# A nanobody against a Eubacterium DUF5301 protein

The target was a DUF5301 domain-containing protein from Eubacterium, possibly one domain of a longer chain. Its binding site combined a beta strand with neighbouring helix and loop residues.

Target sequence: MTLFACGKKANPIILPQSSDVVSVDVIDGENTVNSSDKTWIDEVISGLSDSKQTNRESVQDSPHVNDYIRIEINSQTEKTTVFVYKDKGKFYIEQPYNGIYIIDSDLYKMFWELY

Starting nanobody: EVQLVESGGGLVQPGGSLRLSCAASGRTSSISAMAWFRQAPGQEREFVAGILFVGGLTLYADSVRGRFTNSRDNSKNTLYLQMNSLRAEDTAVYYCAAGPIRRIRELKNVENIKYWGQGTLVTVSS

The predicted pose of the binder on its target:
Amino acid sequence: MTLFACGKKANPIILPQSSDVVSVDVIDGENTVNSSDKTWIDEVISGLSDSKQTNRESVQDSPHVNDYIRIEINSQTEKTTVFVYKDKGKFYIEQPYNGIYIIDSDLYKMFWELY
Amino acid sequence: EVQLVESGGGLVQPGGSLRLSCAASGRTSSISAMAWFRQAPGQEREFVAGILFVGGLTLYADSVRGRFTNSRDNSKNTLYLQMNSLRAEDTAVYYCAAGPIRRIRELKNVENIKYWGQGTLVTVSS
Repeated sequence: MTLFACGKKANPIILPQSSDVVSVDVIDGENTVNSSDKTWIDEVISGLSDSKQTNRESVQDSPHVNDYIRIEINSQTEKTTVFVYKDKGKFYIEQPYNGIYIIDSDLYKMFWELY
Repeated sequence: EVQLVESGGGLVQPGGSLRLSCAASGRTSSISAMAWFRQAPGQEREFVAGILFVGGLTLYADSVRGRFTNSRDNSKNTLYLQMNSLRAEDTAVYYCAAGPIRRIRELKNVENIKYWGQGTLVTVSS
């Protein structure tokens, strides 16, 4: 039995401080692009931080949709994973086992239009 | 028009290193991506590594990831390919490529490349 909307908001998104990030990987299936550009990384972290919590829990390793982009945020000692996808006309990010968050189309396009 | 001139090719032993350079000149403000392709005898030209200027986003073919490093010097309009841990199968003519490309899938496709260099030969042999 699958639980829908447990009535509880997602946990706050977990992101490293932008200054601690060494690089970011953007992964779409077979393709991985990487950036260490500080300005671009700042924009990525800022955009992800502006997301809005939903009542939906993330209870899986990856999103339930056919098409998503995986983002790996690399600090010196750890890696933070975020998925970006579109579902039923809305745009989301998902941190596995932490939460699902709504984003605007500009952030979604920032990643999706790379490909 | 943009001109691309490769250099740095040569003969190297397996496990060795080589650094390729590609100098861009002319209307360089008209390009937004650069890449390396290679072509072995009897083979199709294949993507090796690329960079989108905005965001400094780099992409590598799976066969070279972890061994090759692509980098760009904006002040000199020069693209570099540092090739480490070279293997016999890396033997090819290496071509510099450039164009007004903003999407990674477009950069990987030979048909979308507007400017090509003359090529520089890399031979990996004992």

Every structure and every effect on binding described here was computed, not measured. Numbering runs sequentially along each chain rather than by an antibody scheme, and all mutations were in the binder. Each round started from the best design so far, the reference, and was compared with it.

## CDR2 along the strand

Round 1 introduced T58H and L59E, and the design ranked far worse. Histidine kept the backbone pairing with target N34 but lost threonine's additional hydrogen bond to that residue's backbone. Leucine had rested on target V33, which glutamate hardly reached, and a charge probably suited that nonpolar spot poorly.

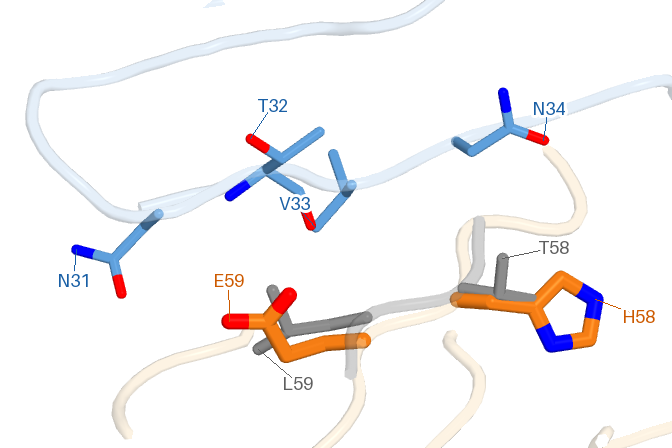
T58H and L59E beside target N31 to N34, with old side chains in gray, new ones in orange and target residues in blue. Each close-up shows one of several predicted models, with close polar atoms joined by dashes; the description keeps to bonds found in a majority of the models.

In round 2, L57F and T58N were predicted to impair binding. Phenylalanine retained leucine's contacts with target V33, S35, W40 and L114 and added V26 and N34, while asparagine kept only the backbone pairing. Losing threonine's extra bond may have outweighed the broader packing, but the two effects were not separated.

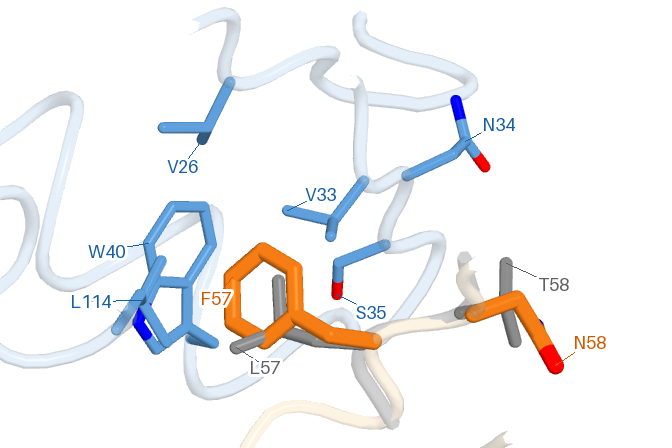
L57F and T58N with target V26, V33, N34, S35, W40 and L114.

## Both loops around target V33 and Y115

Round 3 paired L59Y with I104D, giving what was expected to be a much weaker binder. Both original side chains had touched target V33, and binder I104 had also met target Y115 and paired with the backbone of target L114. The variant could not be placed reliably, perhaps because aspartate is costly to bury among nonpolar groups.

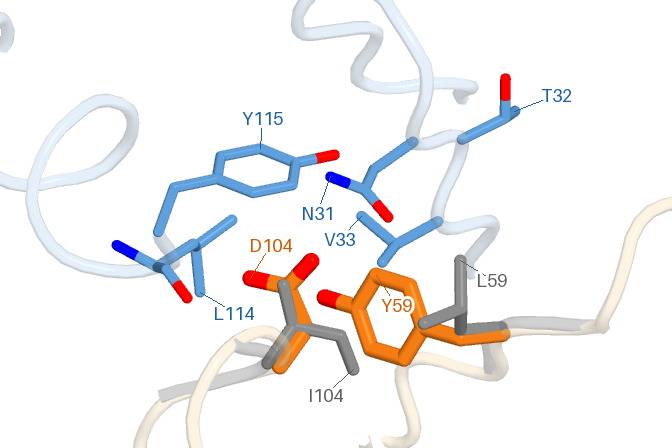
I104D and L59Y, laid onto the earlier design's pose, near target V33, L114 and Y115.

G55K, L57T and R105W, in round 4, were predicted to destabilize the complex severely. The glycine's backbone had bonded to target S35, and the leucine had lain against target W40. The arginine had formed a salt bridge with target D28 and a hydrogen bond to target Y115. With no dependable model of the variant, the cause stayed open.

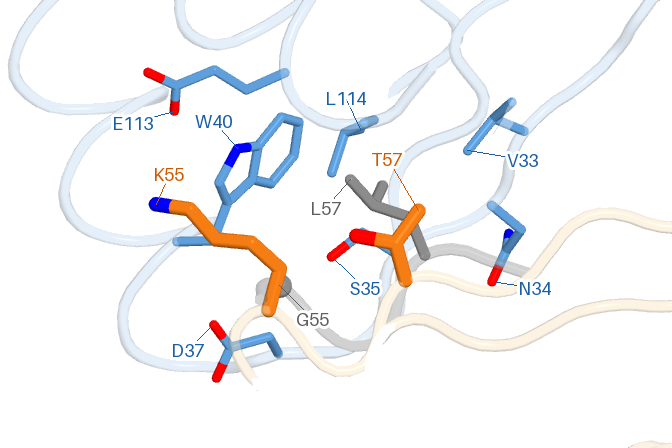
L57T and G55K near target V33, S35, D37, W40 and L114.

Round 5 combined G56N, R103E and I104Q and ranked far worse. Binder G56 and R103 had only grazed the target, so suspicion fell on the polar replacement for the well-packed I104. However, no trustworthy complex emerged, and the charge reversal or lost glycine flexibility could also have mattered.

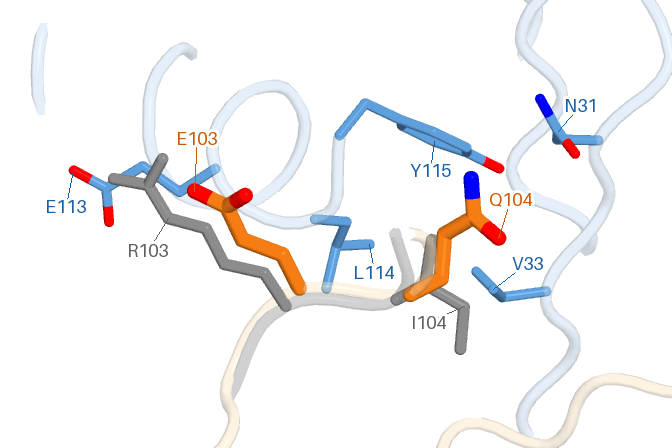
I104Q and R103E beside target N31, V33, E113, L114 and Y115.

L57S and I104F, in round 6, were predicted to be very harmful. The binding geometry was again uncertain. Serine presumably left the patch around target V33 and W40 poorly covered, while phenylalanine may have fitted differently from isoleucine.

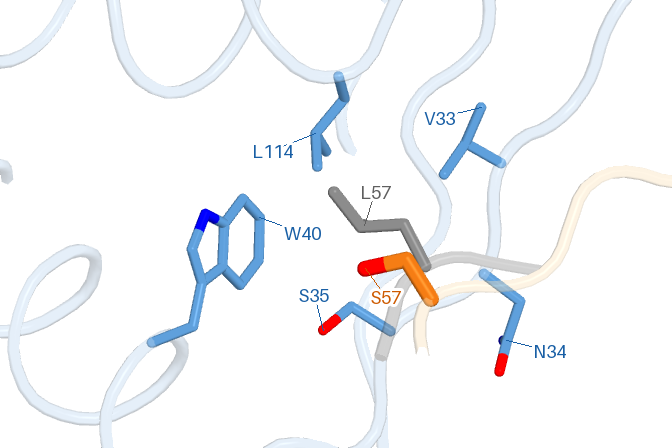
L57S facing target V33, N34, S35, W40 and L114.

Round 7 brought I104P and R105I, which were predicted to improve binding. Proline lay against target V33 and L114, without isoleucine's backbone bond to L114. The new I105 exchanged arginine's salt bridge and hydrogen bond for packing against target N31 and Y115, while binder L57 lost touch with target S35 and L114. A stiffer, more nonpolar loop may have repaid these losses. Both mutations entered the reference.

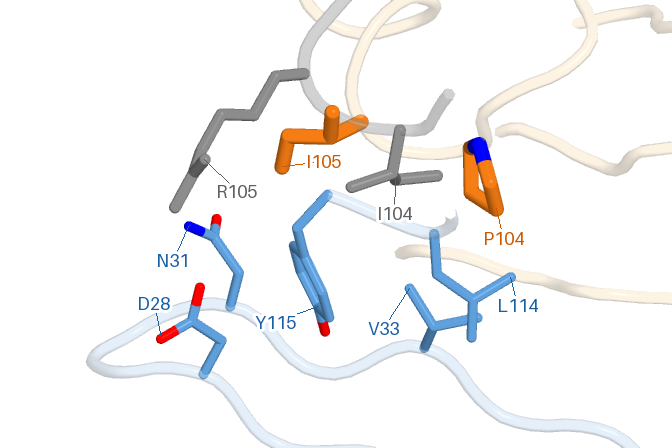
R105I and I104P among target D28, N31, V33, L114 and Y115.

## The backbone pairing and its flanks

With G55N and L59I, round 8 ranked far below the new reference. Binder G55 had bonded to target S35, and L59 had covered target T32 and V33, but the variant found no convincing position. Glycine may have allowed a turn that other residues strained, or isoleucine's branching may have fitted badly.

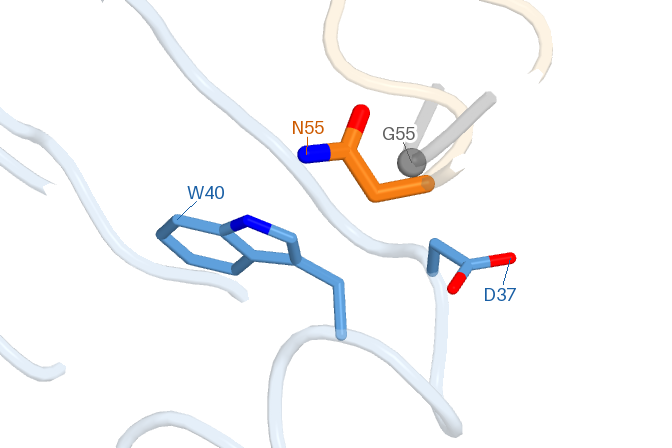
G55N near target D37 and W40.

Round 9, T58I with I105K, was expected to yield a weaker binder. Position 58 kept only its backbone pairing with target N34. Lysine gave up the packing against target N31 and Y115 and did not recover arginine's former salt bridge, so its charge apparently bought nothing.

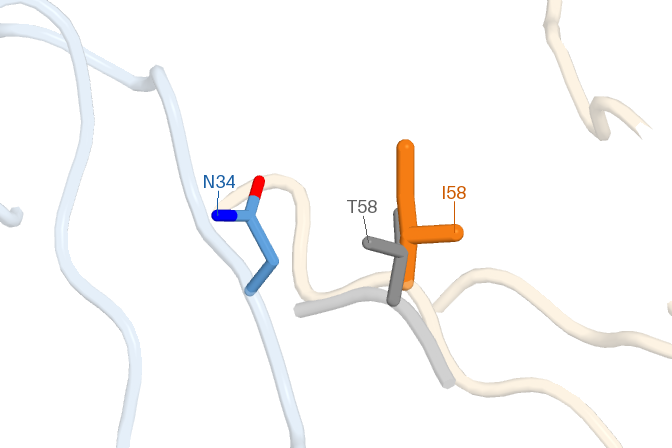
T58I opposite target N34.

In round 10, T58L and P104Y were predicted to impair binding greatly. Leucine dropped threonine's extra bond. Yet tyrosine hydrogen-bonded to target N31, contacted target V33 and Y115, and restored the backbone bond to target L114, while binder L57 regained its lost contacts. The contacts therefore did not explain the result, though proline's rigidity may have been missed.

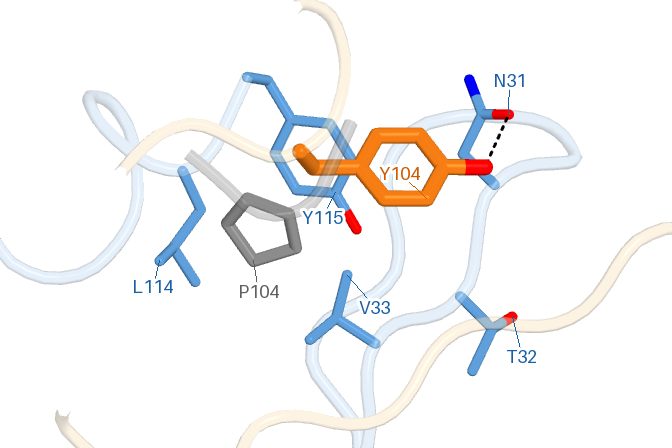
P104Y with target N31, T32, V33, L114 and Y115.

G56L and T58N, in round 11, were predicted to be roughly neutral, and the reference stood. Where glycine had merely brushed the surface, L56 made a backbone bond to target S35 and leaned on target D37. That gain may have offset the loss of threonine's extra bond to target N34.

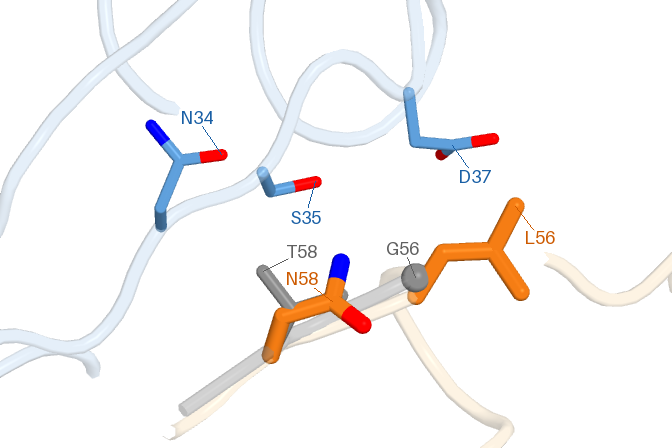
T58N and G56L beside target N34, S35 and D37.

Round 12 tested R103L and I105W, which ranked worse. Arginine's hydrogen bond to the backbone of target Y115 disappeared, and leucine only skimmed target E113. Tryptophan kept contact with target Y115 but traded N31 for L114, possibly being too bulky for isoleucine's place.

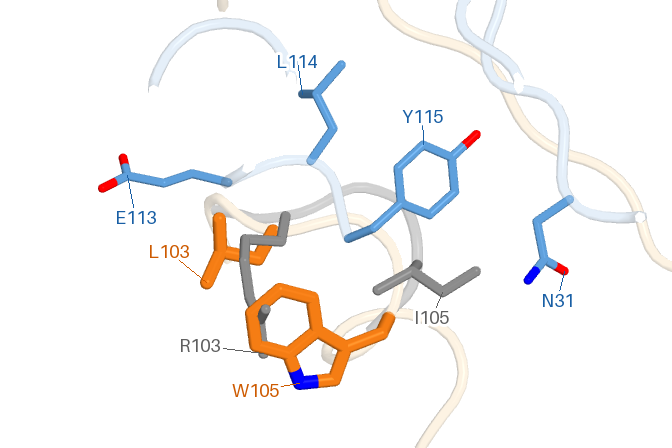
I105W and R103L near target N31, E113, L114 and Y115.

## The W40 patch and the adjoining strand

L57Y and T58F, in round 13, were predicted to be strongly destabilizing. Leucine had sat against target V33 and W40, with threonine bonded to target N34. The variant had no reliable placement, so crowding by adjacent rings or burial of tyrosine's hydroxyl remained conjectures.

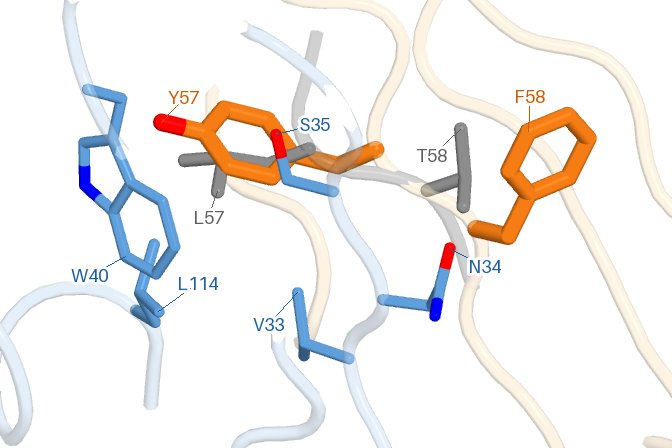
L57Y and T58F facing target V33, N34, S35, W40 and L114.

Round 14 combined I31T, L57F and V110A into what was expected to be a stronger binder. Phenylalanine kept target V33 and W40 and also reached S35 and L114. Binder I105 gained a backbone bond to target L114, while binder T58 lost its extra bond to target N34. Binder positions 31 and 110 made no steady target contact before or after, so fuller packing by the ring was a plausible cause, though not an isolated one. All three mutations were carried forward.

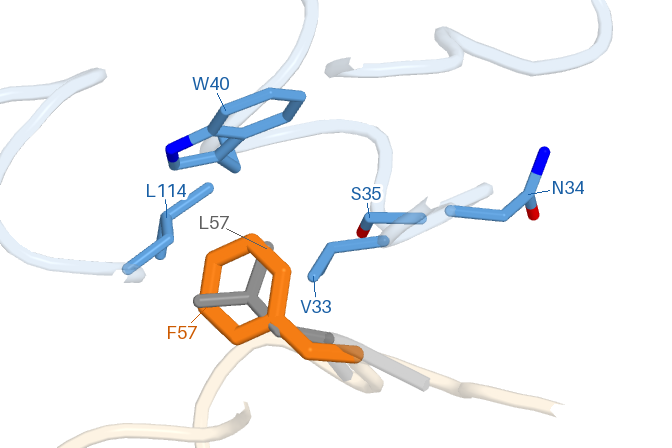
L57F against target V33, N34, S35, W40 and L114.

In round 15, T58L and I113F were predicted to be helpful, and both were kept. Leucine preserved the backbone pairing with target N34, binder position 113 had no steady target contact either way, and binder L59 lost its packing against target V33. These contacts did not explain the gain. Threonine's extra bond was already gone, however, which may have made it cheaper to replace than in round 10.

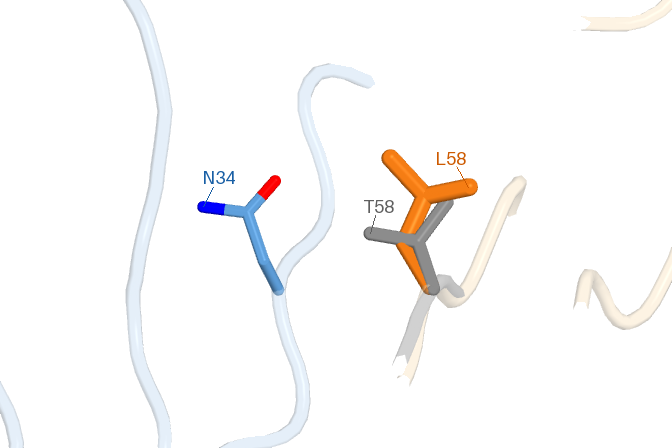
T58L opposite target N34.

## The whole interface

The best design came from round 15. It carried I31T, L57F, T58L, I104P, R105I, V110A and I113F, ranked far better than the start, and had a confidently predicted interface.

Final nanobody: EVQLVESGGGLVQPGGSLRLSCAASGRTSSTSAMAWFRQAPGQEREFVAGILFVGGFLLYADSVRGRFTNSRDNSKNTLYLQMNSLRAEDTAVYYCAAGPIRRPIELKNAENFKYWGQGTLVTVSS

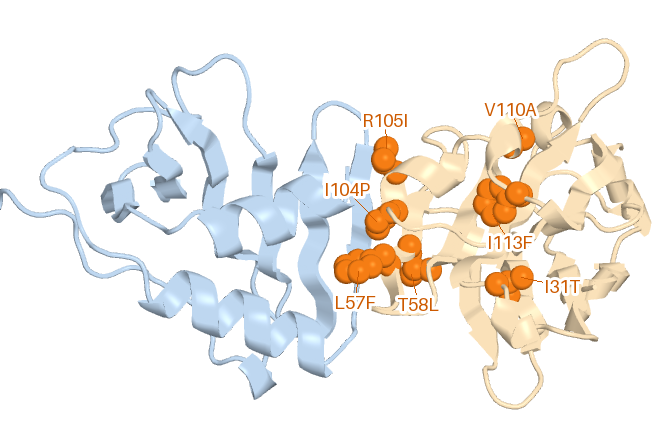
The whole final complex, with the target in pale blue, the binder in pale orange and side chains that differ from the start as orange spheres.

In CDR2, the predictions favored backbone hydrogen bonds from binder G55 to target S35 and from position 58 to target N34. The preferred side chain at 58 depended on context: threonine while its extra bond held, leucine afterwards. Position 57 did best with a sizeable nonpolar group, ultimately phenylalanine, over target V33, W40 and L114.

In CDR3, they favored proline at 104 against target V33 and L114 and isoleucine at 105 against target N31 and Y115. Binder R103 and K108 flanked this pair, hydrogen-bonding to target Y115 and N31 respectively.

The predictions disfavored designs with polar or charged residues at binder positions 57, 59 or 104, aromatic rings at 104 or 105, or replacements for G55 or R103. Because mutations always came in groups, each of these preferences remained an inference.